Q: The target is 50S ribosomal protein L29 from Bacillota: MNKPYLSAEEQYKEILNNEEIERIQDTELQEIRRKYWNLRHKVALDEAHISDQELGQVLDNLKAKEQAEILRYRQKKGV

The starting binder is a nanobody, numbered sequentially along its chain: QWQLVESGGGLVQAGGSLRLSCTASGRTSSPRIMGWYRQTAGNEREWVAYIVRRGLADYADSVKGRFTISRDNAKNTVYLQMNSLKPEDTAVYYCAATNAKDIFFISRGDYYSWGQGTPVTVSS

Here is the predicted structure of the unmutated complex.
């Protein structure tokens, strides 16, 4: 392990970069954060199906879904 | 395909700031992705940051919180605002641009057009 795992506070930040996600210790949480990182990039690059006018709302919806998944994860794990 | 011209490099004290600029020319549309890499002597280029045309950005851990990437699509220009500079930020900074659509390849840097580089020296 070249870098320390993220603290509890750090891993629940609204936005994590790719390298920060690699530093999440619990694989279930890491997979949730990775999924939404991937989805945000996919929608930002999909100019054919998602207009510039729609992009903000699509990203906001992804943020809300991610927050909901994180909340369910935390409730399940008691953290 | 793009001709990339960097500017803004130089000598700065530790704790200081610099703003790098890079303008892409030679095509009418803006690059889908623009970014910055850096290189020290004897080492491979290290990814620093990228930004897609629509504003989504990502950063290497070593610079997150200190560097901010932005772009002006009308000018085909990407910027790197570098704050709280450290001696280990000393490098030649390269601008990069690509129309790659797959985020996996974006991270690798394999399909970028490259600038000539602008040197940054951070003194202690």

A: All structures and effects on binding discussed here are computed predictions, not measurements.

Q: What does Y50L + D58L do to the binder?

A: The modelled interaction gets much weaker. In the starting CDR2, Y50 lies against target H41 and hydrogen-bonds to it, while D58 hydrogen-bonds to target W37 and the backbone of N18. Leucine side chains cannot form these bonds, which may be why no reliable binding arrangement emerges. The starting design remains the reference, the best design so far.

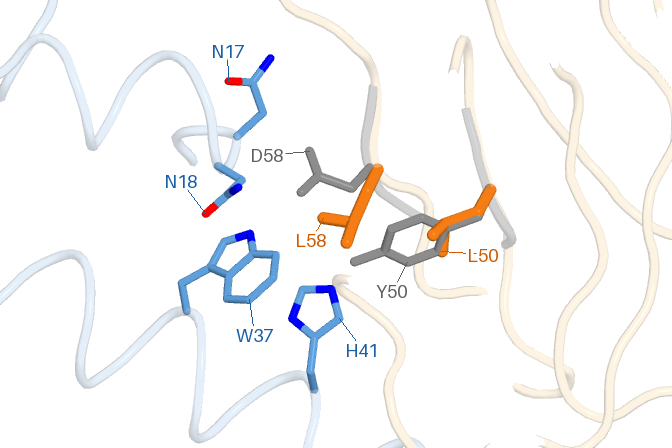
Y50L + D58L overlaid on the reference pose near target N17, N18, W37 and H41, with old side chains gray, new ones orange and target residues blue. Each close-up shows one of several predicted models, with close polar atoms joined by dashes; the description keeps to bonds found in a majority of the models.

Q: How about V52T + K101A?

A: The calculation strongly disfavors it. Binder V52 rests against target L45, which binder K101 only grazes. Threonine would put a hydroxyl beside that hydrophobic side chain, but the candidate cannot be placed with confidence, and either mutation could be responsible.

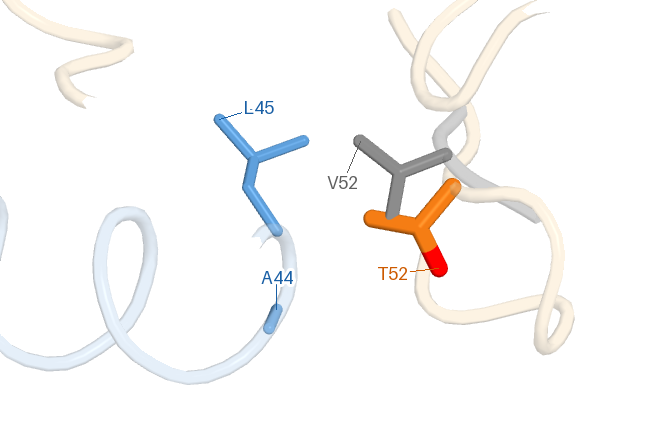
V52T beside target A44 and L45.

Q: And Y50L + R54H + Y59S?

A: This is predicted to impair binding severely, leaving the complex ill defined. Binder R54 normally hydrogen-bonds to the target backbone at V43, A44, D46, I50 and S51 and forms a salt bridge with target D52. Histidine, shorter and mostly neutral, probably cannot do the same. Y50L also removes the hydrogen-bond partner of target H41. Binder Y59 bonds to target N17 through its backbone, which serine could in principle still do.

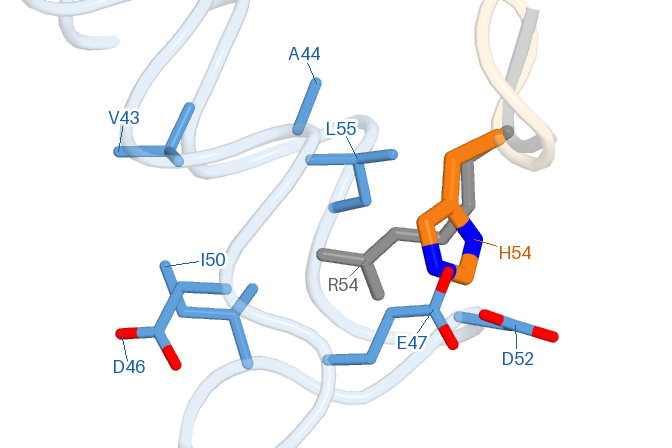
R54H overlaid on the reference pose among target V43, A44, D46, I50 and D52.

Q: What happens with R32L + F105S + S107P?

A: The modelled interaction gets much stronger, and this candidate becomes the reference. In CDR1, L32 still lies against target L45, but gives up arginine's hydrogen bond to that backbone and its salt bridge with target E47. CDR3 positions 105 and 107 have no steady contact before or after. Elsewhere, binder F104 now meets target W37, and binder R54 loses its bond to target S51. Proline may usefully stiffen CDR3, though the mutations' separate effects are unknown.

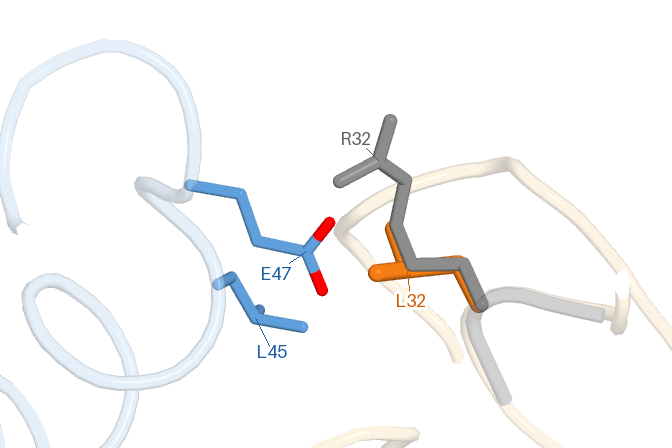
R32L beside target L45 and E47.

Q: Building on that, what does Y50D + K101R give?

A: A large predicted loss of binding. Binder R101 gains packing and a backbone hydrogen bond with target L45, but D50 loses the tyrosine's hold on target H41. Binder D58 also trades its contacts with target N17 and the N18 backbone for a bond to H41. The gains apparently cannot offset this disruption.

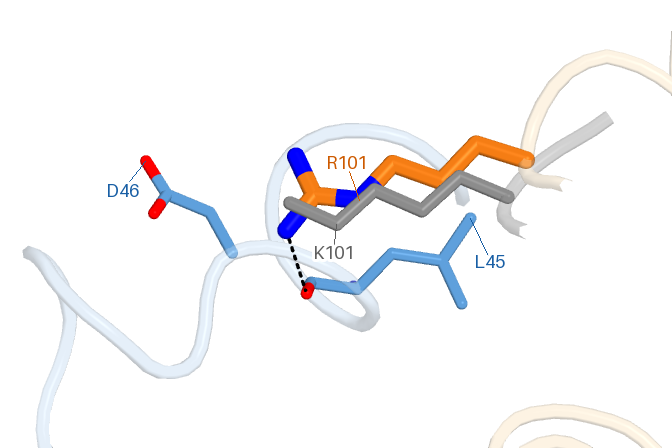
K101R beside target L45 and D46.

Q: How does R54Y + D58I + K101F + F104Y fare?

A: It is heavily disfavored by the calculation, with no trustworthy placement. Tyrosine at 54 lacks the charge that pairs with target D52, and isoleucine at 58 cannot hydrogen-bond to target N18 or W37. These are plausible causes, although the CDR3 mutations, near target L45 and W37, may contribute.

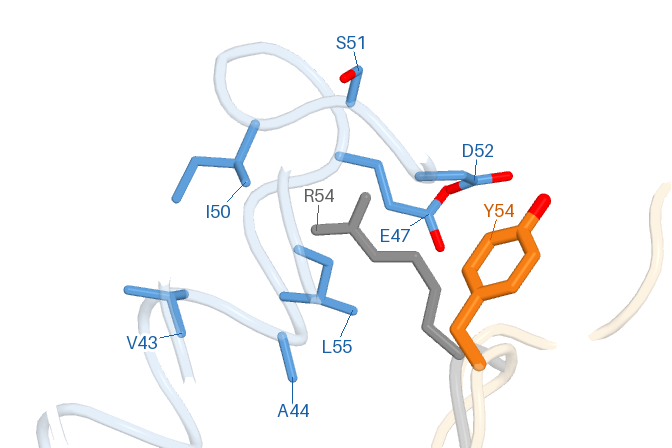
R54Y overlaid on the reference pose near target V43, A44, E47, D52 and L55.

Q: What about D58Q + K101L?

A: The modelled interaction weakens sharply. Binder Q58 leans on target H41 in place of aspartate's contacts with N17, N18 and W37, while binder L101 only brushes target L45, as lysine does. Binder R54 regains target S51 but loses its bonds to V43 and A44, suggesting that the longer, neutral glutamine shifts how CDR2 sits.

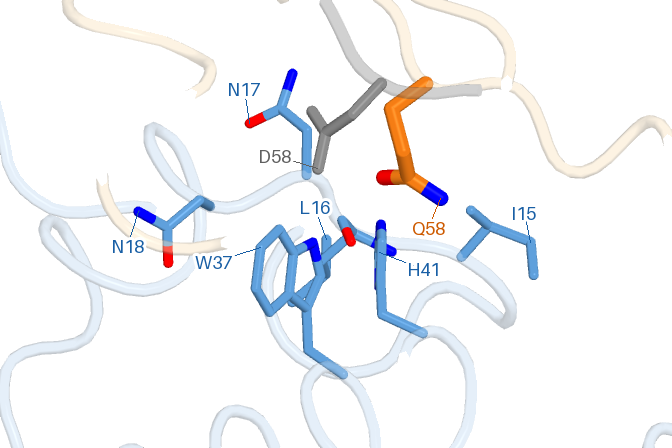
D58Q near target N17, N18, W37 and H41.

Q: What comes of F104P + I106V + Y111A + Y112D?

A: It is predicted to improve binding, and all these CDR3 mutations enter the reference. P104 gives up phenylalanine's contact with target W37, while neighboring binder I103 gains packing against target L45. The other mutated positions make no lasting contact in either design. A change in loop shape might help I103 settle, but the contacts explain little more.

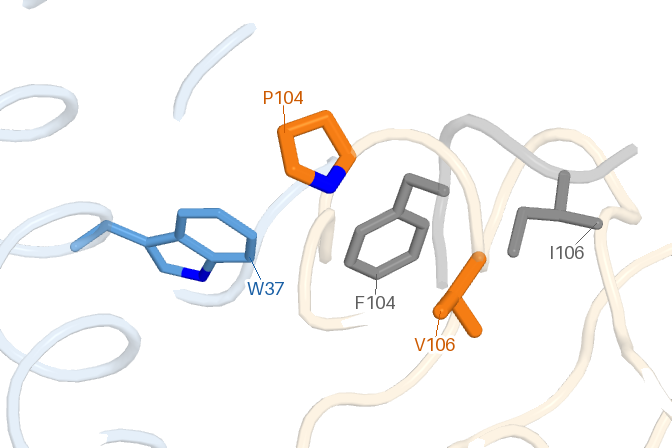
F104P + I106V with target W37.

Q: And L56Y + I103V?

A: Predicted binding falls steeply, and the binder's position becomes uncertain. In the reference, binder L56 fits against target R40, H41 and A44, and binder I103 against target W37, H41 and L45. Tyrosine may be too bulky for the first site, or valine too short for the second.

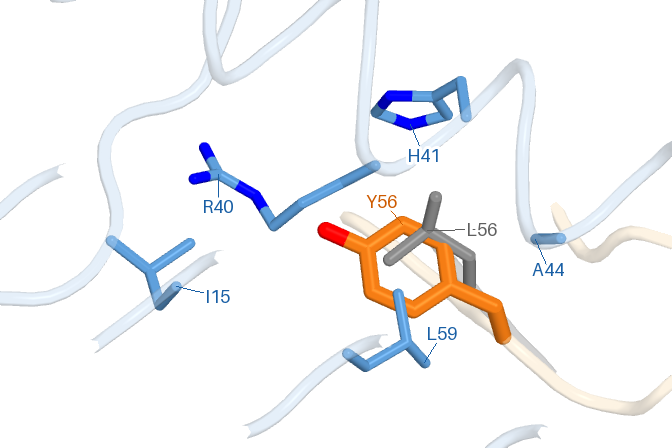
L56Y near target R40, H41 and A44.

Q: What is the effect of I33L + R54K + L56I + I103L?

A: The calculation strongly disfavors this candidate and finds no dependable pose. Lysine keeps the charge at 54 but lacks arginine's broad guanidinium group for bonding to the target backbone. The other mutations alter the branching of side chains that meet the target helix around H41 and L45. Shape seems to matter even when chemical class is preserved.

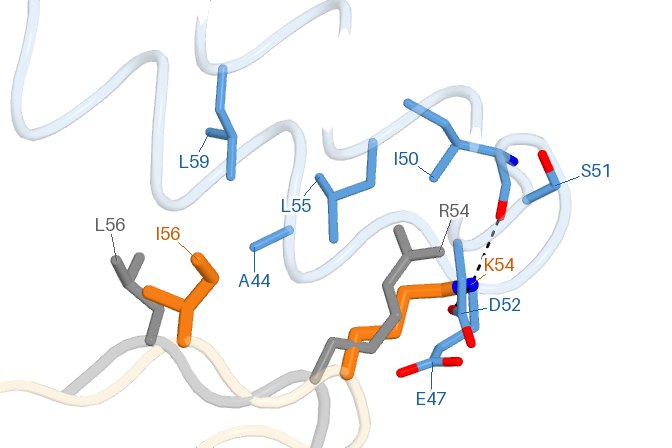
R54K + L56I near target A44, E47, I50, D52 and L55.

Q: How does Y50H + D58Y + K101I turn out?

A: The modelled interaction gets far weaker. Binder H50 keeps a hydrogen bond to target H41, and binder I101 packs against target L45. Binder Y58 lies on target W37 and H41 and bonds to R40, but aspartate's bonds to N18 and W37 disappear, as does the salt bridge from binder D61 to target K3. The new contacts seem to be poor substitutes.

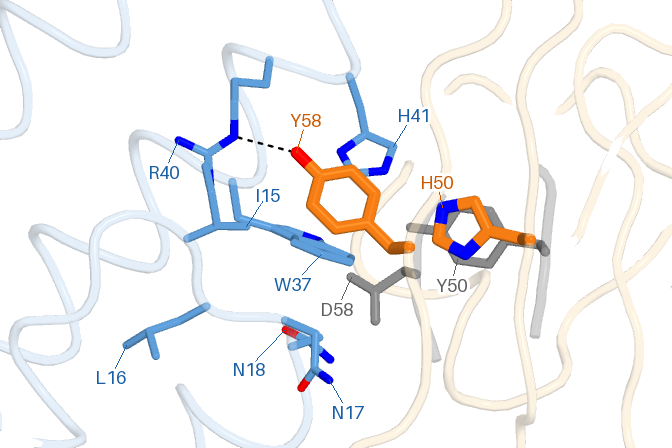
Y50H + D58Y near target N17, N18, W37, R40 and H41.

Q: What about R53H + R54I + K101W?

A: It is predicted to impair binding greatly, with no clear docking arrangement. Binder R53 and R54 form salt bridges with target E47 and D52 respectively, so replacing both probably leaves this acidic patch without partners. The effect of tryptophan near target L45 cannot be separated out.

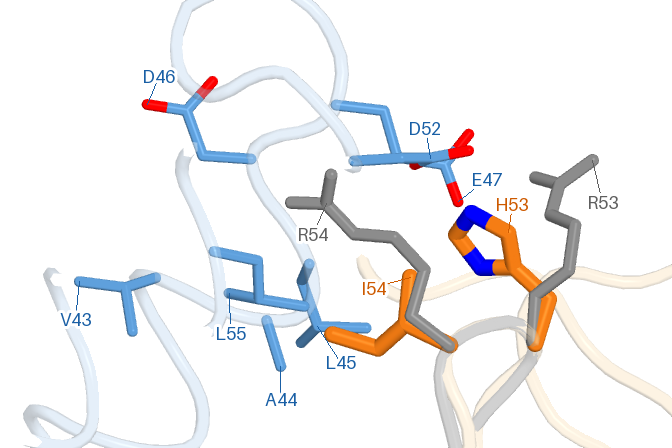
R53H + R54I overlaid on the reference pose near target D46, E47, D52 and L55.

Q: And L32R + R54W + P107S?

A: The computed interaction is much weaker, and its geometry is unresolved. Binder positions 32, against target L45, and 107, just touching target N18, revert to their starting residues, which may undo the earlier gain. A rigid, neutral tryptophan is also unlikely to reproduce the bonding of binder R54.

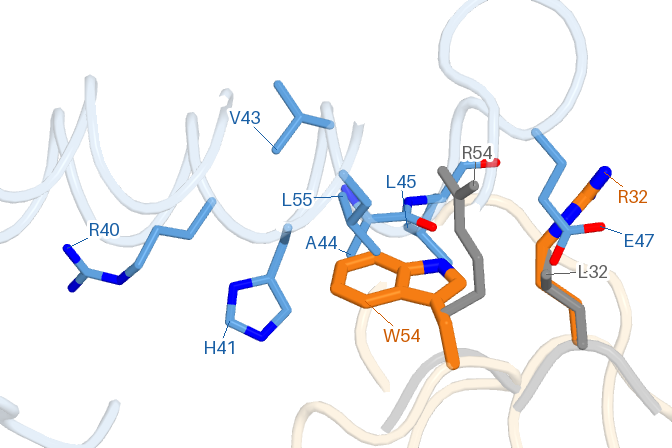
L32R + R54W overlaid on the reference pose near target V43, A44, L45, E47 and L55.

Q: What does Y50A + L56Y do?

A: The calculation disfavors it by a wide margin and cannot seat the binder reliably. Both original residues press against target H41. Alanine removes a ring and its hydrogen bond at one position, while tyrosine may crowd the other.

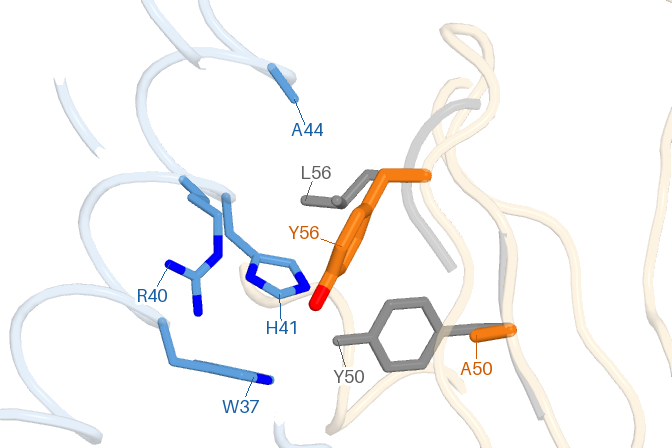
Y50A + L56Y overlaid on the reference pose near target W37, R40, H41 and A44.

Q: How about A57T + D58N + A111V?

A: Binding is predicted to suffer badly. Binder N58 only skims target N17, N18 and W37, losing aspartate's hydrogen bonds. T57 loses alanine's faint contact with target N17, and binder position 111 still makes no steady contact. Asparagine is close to aspartate in size, so the carboxylate's charge or hydrogen-bond acceptors may be what matters.

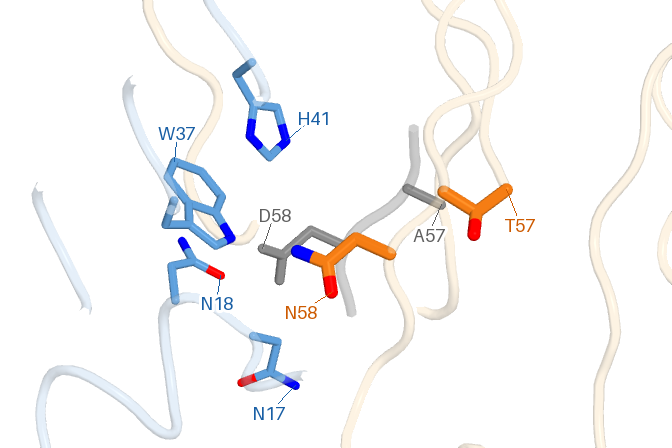
A57T + D58N near target N17, N18, W37 and H41.

Q: And A57T + A100T?

A: This pair is favored by the calculation and joins the reference. Like alanine, binder T57 only grazes target N17, and position 100 in CDR3 has no steady contact either way. Packing is actually lost between binder I33 and target L45, and between binder D58 and target W37, so the contacts do not explain the gain. Since A57T is tolerated here, D58N looks the likelier culprit in the previous candidate.

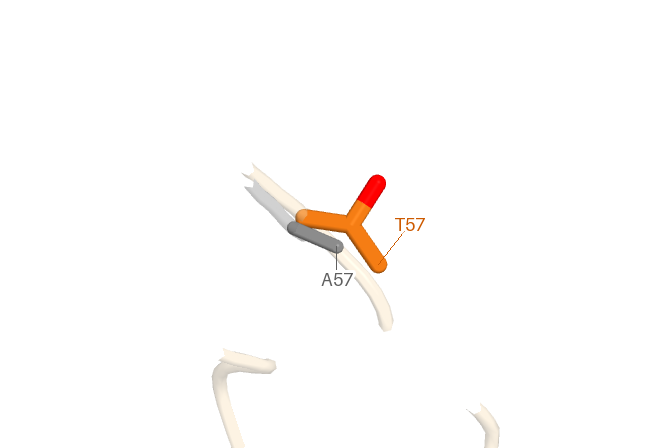
A57T, with no target residue close enough to be drawn.

Q: What happens with L32Y + T57A + K101R + P107S?

A: The modelled interaction gets much weaker, without a convincing pose. Binder L32 lies against target L45 and binder K101 brushes it, so larger replacements may crowd that spot. The reversions at 57 and 107, which lightly touch target N17 and N18 respectively, could also undo earlier gains.

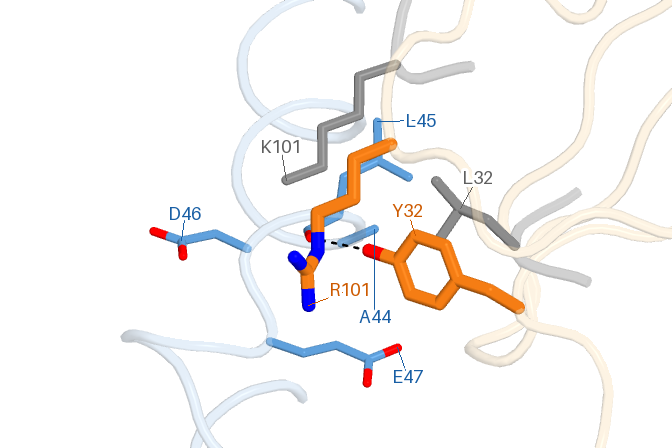
L32Y + K101R near target A44, L45, D46 and E47.

Q: What does N99D + D110E + A111V give?

A: Predicted binding is essentially unchanged, and the reference stays. None of these CDR3 positions holds onto the target before or after. Binder W47, in the framework, loses its contact with target E19, at little apparent cost.

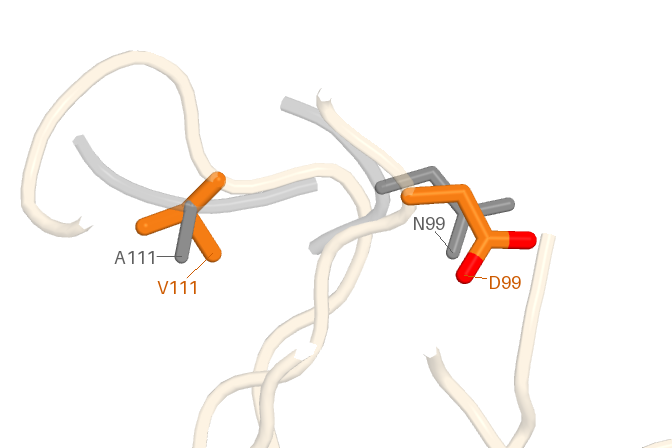
N99D + A111V, with no target residue close enough to be drawn.

Q: Which design comes out best overall?

A: The one carrying R32L + A57T + A100T + F104P + F105S + I106V + S107P + Y111A + Y112D. Its interface is confidently modelled, and it is predicted to bind far better than the starting design: QWQLVESGGGLVQAGGSLRLSCTASGRTSSPLIMGWYRQTAGNEREWVAYIVRRGLTDYADSVKGRFTISRDNAKNTVYLQMNSLKPEDTAVYYCAATNTKDIPSVPRGDADSWGQGTPVTVSS

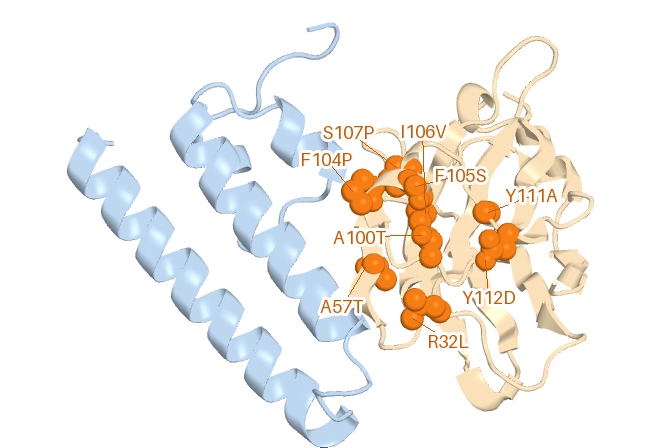
The final complex, with the target pale blue, the binder pale orange and side chains that differ from the start as orange spheres.

Q: So what does this target want from a binder?

A: The predictions favor keeping the CDR2 contacts intact. Binder position 54 calls for arginine, which bonds to the target backbone at V43, A44, D46 and I50 and pairs with D52, while binder R53 pairs with target E47. Position 58 calls for aspartate, a short hydrogen-bond acceptor for target N18 and W37, and position 50 for tyrosine against target H41.

Around these, aliphatic side chains are favored: binder L56 and I103 along the target helix from W37 to L45, and binder L32 on target L45. The framework adds salt bridges, from D61 to target R23 and from K64 to target E20.

The predictions argue against replacing binder Y50, R54, L56 or D58, even with similar residues. Every candidate that does so is strongly disfavored, though each carries other mutations too, and new contacts at binder position 101 never make up the loss. The predicted gains come from combinations at the edge of the interface or outside it, mostly in CDR3, that leave those central side chains in place.